Designing an antibody against L-dopachrome isomerase

The target is a bacterial L-dopachrome isomerase. Its site spans two helices and nearby loops, mixing hydrophobic side chains with acidic ones.

Target sequence: MPYLHVHTNVVVGNHTDFLTLCSQATAAALSKPESYVMVELSDQQSMLFAGSDMPLAFVELKSLGLTTGQTAALSKQISELLCEQLHIDPARIYIEFAAPERAMFGWKGGTF

Starting antibody Fv: VH: QVQLKQSDAELVKPGASVKISCKASGYNIALFSTHWVKQKPEQGLDWIGYILPLLGKIKYNEKFKDKVTLTADKSSSTASMHLNSLTSEDSAVYFCKRGRTGLGYWGQGTTLTVSS VL: DILMTQSHKFMSTSVGDRVSITCKASQDVSYLFAWYQQKPGRSPKVLIYSATSRYTGVPDRFTGSGSGTDFTLTISNVQSEDLTDYFCQQVSKDPLTFGVGTKLELK

In silico complex, binder last:
Amino acid sequence: MPYLHVHTNVVVGNHTDFLTLCSQATAAALSKPESYVMVELSDQQSMLFAGSDMPLAFVELKSLGLTTGQTAALSKQISELLCEQLHIDPARIYIEFAAPERAMFGWKGGTF
Amino acid sequence: QVQLKQSDAELVKPGASVKISCKASGYNIALFSTHWVKQKPEQGLDWIGYILPLLGKIKYNEKFKDKVTLTADKSSSTASMHLNSLTSEDSAVYFCKRGRTGLGYWGQGTTLTVSS
Amino acid sequence: DILMTQSHKFMSTSVGDRVSITCKASQDVSYLFAWYQQKPGRSPKVLIYSATSRYTGVPDRFTGSGSGTDFTLTISNVQSEDLTDYFCQQVSKDPLTFGVGTKLELK
């Protein structure tokens, strides 16, 4: 059910390593099995923030049952991961959180 | 909250080996690199290397590659540094820290004294 | 290896002053650079990461500037608790390297 998408203008040197870390980190942060986690990386994207192309990221995290009580901690965890792995200043990271309605989220040919 | 708690000060003889431990709490140590730093009085800070357990990555500063072995135990949430063939040059304070910059997450330090 | 040079091992200042500590990298490290404060008998604490970004809880009298090879930590309105050691570090290339430190002392 969790889906993490990282958009960045940074070149990610080892995609498999980065995706592996993101998948495990997402599972741990949401207390959900990694078997439910999907991760996507869009690196080397044409991006500006505040008129600057210094390293930056836009992140989407979608998960059924995600609450606003969780998002401050998730924002910190994801920002620290990107700072450590991609050397992106947390001040240049935006994160959008979403909790889809079950009937609007499909899996295995059905909805939840 | 993230905390790194290191093992107690050690007094050891030349030629011996020692293990310095760093117990992490408040996060999963498998997902973050643990870095080690040596500090001697008036000689500043030396980066020793890191371990990133999930990916099986270990890297050593060439200066320490024959002196140090880094390990981590996910079940005890503990990263460890083994120093071999100790000499007086190994007397220092050793720190563990999370990540390249640490983002404020350093252990309290472990003083190692090598004396005959 | 990238050499990090802090040109002054000691600097004298007074409470209320403005002081600037400099650090020069032997190679371009972009913004992959940090400043640390260390009090006697304690571990280093990060003040500035990514060359200019203040770590959480660090007073705004601490300002980082520069990129590439030339970096400056500026302390405005120096307080008595600021009279301690400051280190720079590059995090661009392995081995990660530190400056030898600058001690701020009371004039």

Structures and binding changes alike are computed, and no measurement confirms them. Binder residues are marked VH or VL, and unmarked residues belong to the target. Numbering runs sequentially along each chain.

Step 1. Problem: VH Leu52 rests on Leu21, and VH Leu54 on Thr20, Leu21 and Gln24. What does VH L52F+L54P do? Solution: It scores far below the starting design, which stays. The model finds no reliable binding arrangement. A bulky ring may fit poorly, or proline may distort the loop.

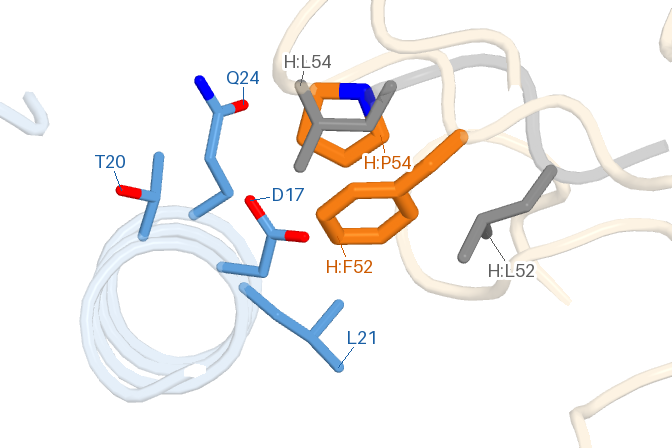
VH L52F+L54P beside Asp17, Thr20, Leu21 and Gln24, with old side chains gray, new ones orange and target residues blue. The close-ups each come from a single predicted structure, whose polar contacts are dashed; a bond that most other predictions lack is treated as absent in the text.

Step 2. Problem: VH Arg98 forms a salt bridge with Glu80, and VL Tyr31 touches Met54. How does VH R98Y + VL Y31H fare? Solution: It scores about level and is set aside. VH Tyr98 hydrogen-bonds to Glu80 and VL His31 still meets Met54, suggesting that the salt bridge is replaceable.

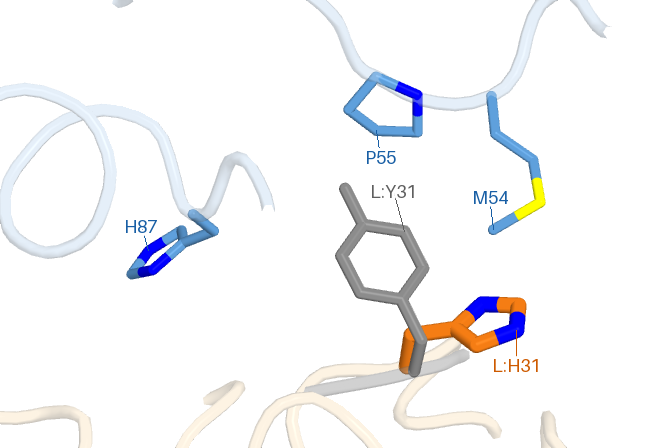
VL Y31H with Met54, Pro55 and His87.

Step 3. Problem: VH Gly99 grazes Glu84, while VL Ser53 hydrogen-bonds to Asp89. What follows from VH G99D + VL S53N? Solution: A predicted loss, so neither is kept. VL Asn53 preserves the Asp89 bond, but VH Asp99 puts a negative charge against Glu84, which loses its bond to the VH Arg100 backbone. Repulsion is a likely cause.

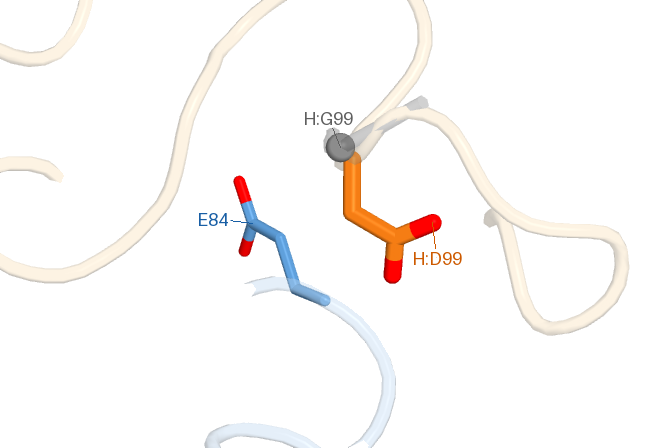
VH G99D beside Glu84.

Step 4. Problem: VH Leu54 covers Thr20, Leu21 and Gln24, and VH Tyr105 hydrogen-bonds to Lys76 and Glu80. What about VH L54R+Y105F? Solution: The pair badly underperforms in silico and is dropped, with no dependable structure to inspect. Arginine may be too long or polar for this spot, and phenylalanine lacks tyrosine's hydrogen-bonding hydroxyl.

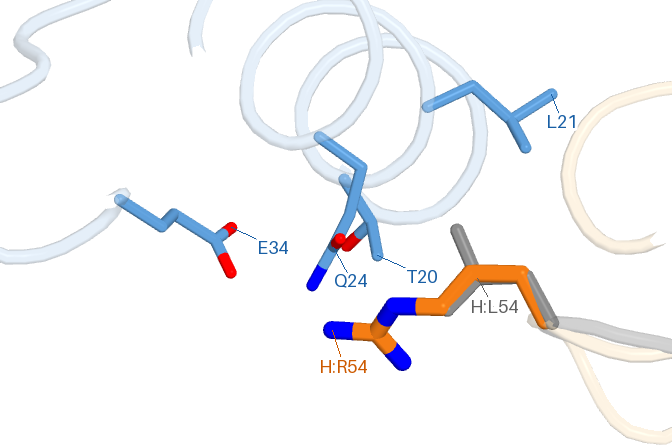
VH L54R with Thr20, Leu21, Gln24 and Glu34.

Step 5. Problem: VH Thr101 brushes Glu84, and VL Phe33 makes no consistent target contact. Does VH T101S + VL F33L matter? Solution: The prediction hardly moves, and the starting design remains. VH Ser101 only skims Cys83 and Glu84, while VL Leu33 stays off the interface, which may explain the tolerance.

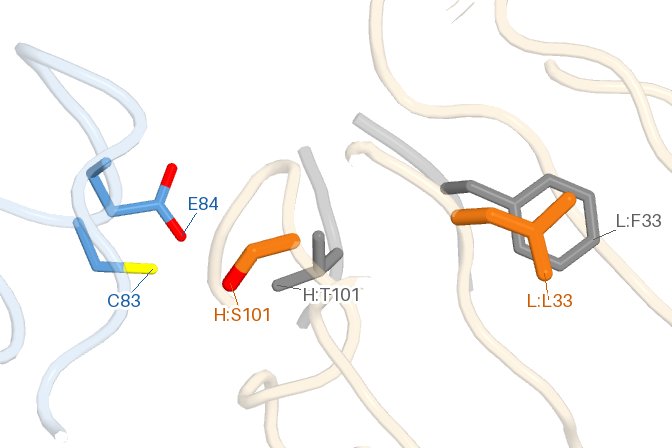
VH T101S + VL F33L, shown with Cys83 and Glu84.

Step 6. Problem: VL Leu32 lies against His87. What does VL L32K change? Solution: It scores above the start and becomes the best design so far. Lysine keeps the His87 contact, and neighboring VL Tyr31 now meets His87 too. The loop may settle more closely, and a positive charge plausibly suits this acidic surface, although no new salt bridge appears.

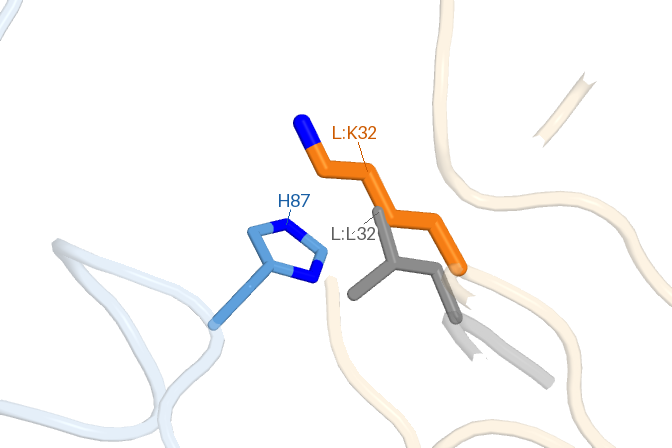
VL L32K beside His87.

Step 7. Problem: VH Leu55 spans Asp17, Thr20 and Leu21, while VH Leu103 touches Cys83 and Pro90. How does VH L55G+L103A compare? Solution: It is far less likely to bind, by the model, and is discarded. No convincing complex emerges. Trimming both leucines probably removes hydrophobic packing from both helices at once.

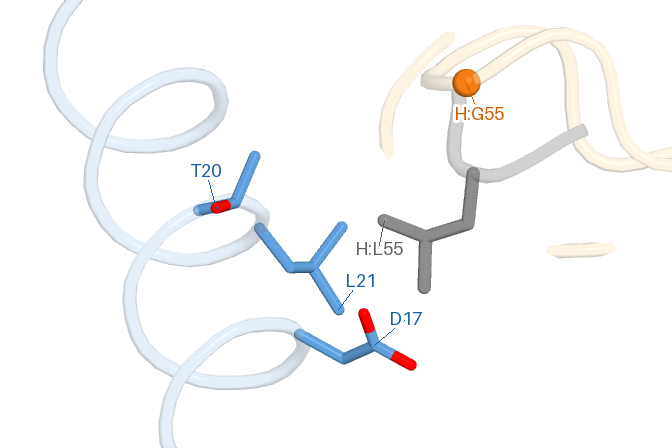
VH L55G with Asp17, Thr20 and Leu21.

Step 8. Problem: VH Phe32 leans on Glu84. VL Tyr31 touches Met54, Pro55 and His87, and hydrogen-bonds to the His87 backbone. What comes of VH F32V + VL Y31S? Solution: A large predicted loss, so both rings stay. The antibody cannot be placed reliably, perhaps because the smaller side chains cannot replace two broad aromatic surfaces.

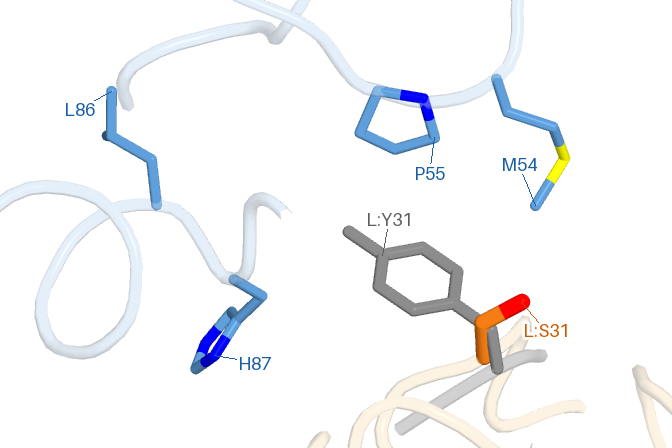
VL Y31S with Met54, Pro55, Leu86 and His87.

Step 9. Problem: VL Val91 just reaches His87, and VL Pro95 has no lasting target contact. What does VL V91M+P95E do? Solution: It outperforms the best design so far in silico, and both mutations carry forward. VL Met91 sits against His87, while VH Arg100 gains hydrogen bonds to His87 and the backbones of Glu84 and Gln85. Methionine's reach may help, though VL Glu95, still off the interface, could act indirectly.

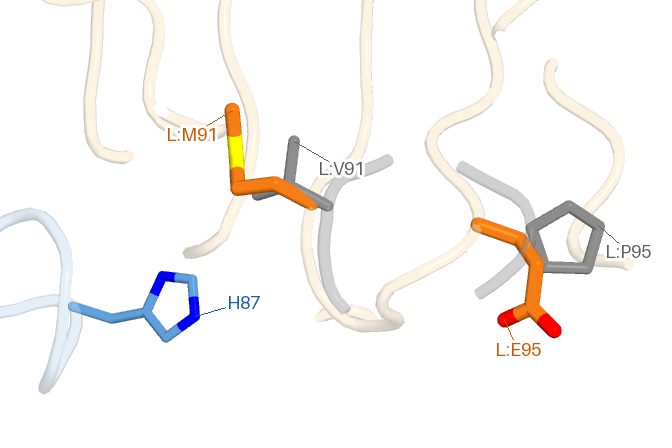
VL V91M+P95E, shown with His87.

Step 10. Problem: VH Leu54 contacts Thr20, Leu21 and Gln24, and VH Lys57 forms a salt bridge with Asp17. How does VH L54A+K57R fare? Solution: It brings a predicted gain and is adopted. VH Ala54 gives up the packing but hydrogen-bonds to Gln24 through its backbone, and VH Arg57 keeps the bridge. A smaller side chain may let the loop approach the helix, but either mutation could be responsible.

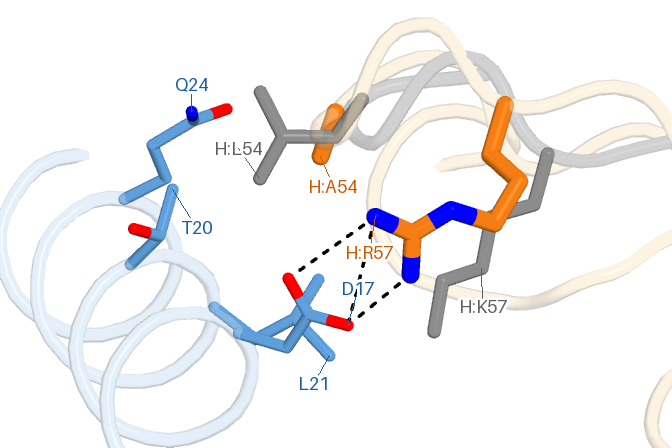
VH L54A+K57R with Asp17, Thr20, Leu21 and Gln24.

Step 11. Problem: VH Arg57 pairs with Asp17, while VL Met91 meets His87 through packing and a backbone hydrogen bond. What about VH R57Y + VL M91S? Solution: The result is a near tie in silico, and neither is retained. VH Tyr57 touches and hydrogen-bonds to Asp17, and VL Ser91 trades packing for another bond to His87. Both sites seem to accept neutral polar partners.

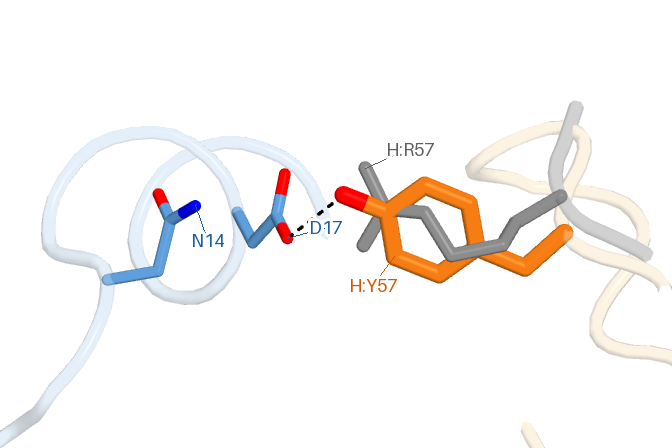
VH R57Y with Asn14 and Asp17.

Step 12. Problem: VH Leu52 and VH Leu55 share Leu21, with the latter also covering Asp17 and Thr20. What follows from VH L52M+L55R? Solution: It scores far below the best design so far and is dropped. VH Met52 still contacts Leu21, but VH Arg55 only skims the helix, and VH Ala54 loses its Gln24 bond. A charged group probably substitutes poorly for leucine here, even with Asp17 nearby.

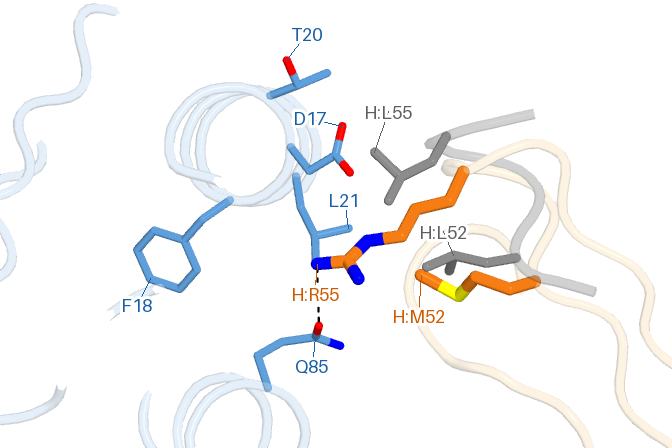
VH L52M+L55R with Asp17, Phe18, Thr20 and Leu21.

Step 13. Problem: VH Leu52 rests on Leu21, and VH Gly99 lightly contacts Glu84. What does VH L52I+G99F change? Solution: The predicted loss is large, and the pair is rejected. VH Ile52 scarcely reaches Leu21. VH Phe99 presses on Glu84, while VH Arg100 loses its His87 packing and Gln85 backbone bond. Isoleucine's different branching, crowding by the ring, or both may be responsible.

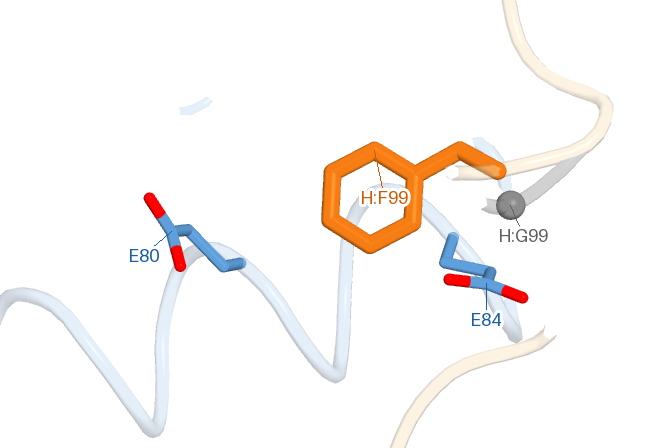
VH G99F with Glu80 and Glu84.

Step 14. Problem: VH Arg98 bridges to Glu80, and the framework residue VL Tyr49 touches Asp89. How does VH R98A + VL Y49F compare? Solution: It is more likely to bind, by the model, and is kept. The salt bridge disappears, but VL Phe49 contacts Cys83, Asp89 and Pro90. The backbones of VH Thr101 and VH Gly102 now bond to Glu84, as VH Arg100 releases His87. Losing the hydroxyl may suit nonpolar Cys83 and Pro90, and alanine may let the VH loop resettle.

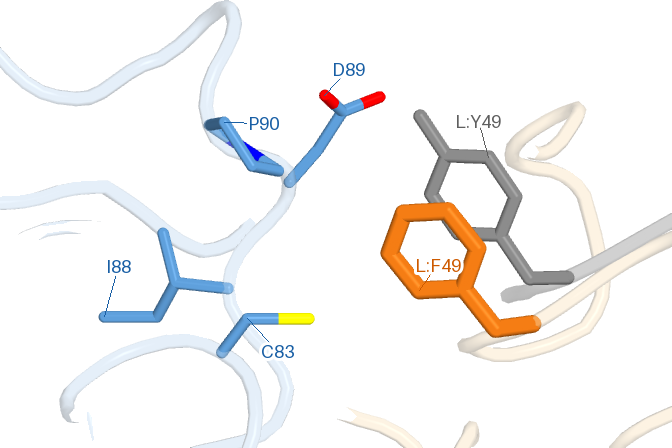
VL Y49F with Cys83, Ile88, Asp89 and Pro90.

Step 15. Problem: VH Leu55 lies across Asp17, Thr20 and Leu21, and the VH Gly102 backbone bonds to Glu84. What comes of VH L55F+G102Y? Solution: It underperforms by a wide margin in silico and is not kept. VH Phe55 touches the same residues, but the VH Leu52 packing and VH Ala54 bond vanish. VH Tyr102 exchanges the Glu84 bond for contact with Glu80, Cys83 and Pro90. The rings may push both loops out of position.

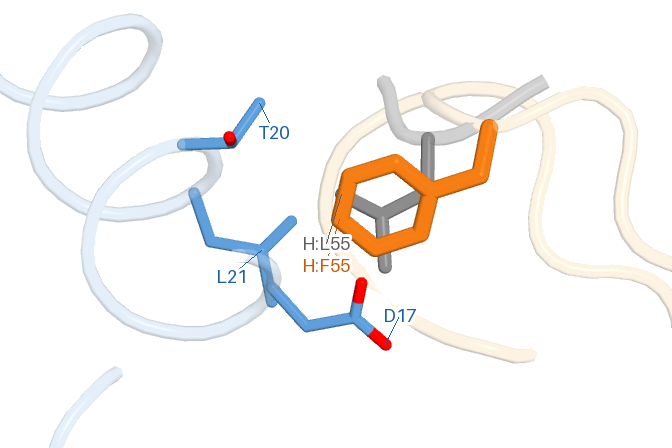
VH L55F with Asp17, Thr20 and Leu21.

The overall best design comes from step 14 and scores far above the start. It carries VH L54A+K57R+R98A and VL L32K+Y49F+V91M+P95E.

Final sequence: VH: QVQLKQSDAELVKPGASVKISCKASGYNIALFSTHWVKQKPEQGLDWIGYILPALGRIKYNEKFKDKVTLTADKSSSTASMHLNSLTSEDSAVYFCKAGRTGLGYWGQGTTLTVSS VL: DILMTQSHKFMSTSVGDRVSITCKASQDVSYKFAWYQQKPGRSPKVLIFSATSRYTGVPDRFTGSGSGTDFTLTISNVQSEDLTDYFCQQMSKDELTFGVGTKLELK

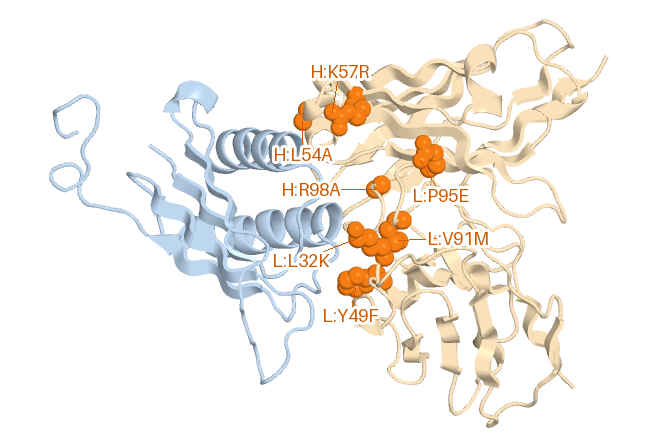
The final complex, with the target pale blue, the binder pale orange and side chains that differ from the start as orange spheres.

What does this target want? Around Leu21, the predictions favor leucines at VH 52 and 55, a small residue at VH 54 whose backbone can reach Gln24, and a positive or hydrogen-bonding partner for Asp17 at VH 57.

On the other helix, they favor VH Phe32 against Glu80, Leu81 and Glu84, with the backbone of VH 100 to 102 bonding to Glu84. The Glu80 salt bridge appears dispensable. In the adjoining loop, they favor tyrosine, lysine and methionine at VL 31, 32 and 91 around His87, a nonpolar ring at VL 49 against Pro90, and a hydrogen-bond donor for Asp89 at VL 53.

The predictions disfavor replacing those two leucines, putting proline or arginine at VH 54, adding an acid at VH 99 or rings at VH 99 and 102, and shrinking the aromatics at VH 32 and VL 31. Only VL L32K is tested alone, so the other preferences are inferred from paired mutations and modelled contacts.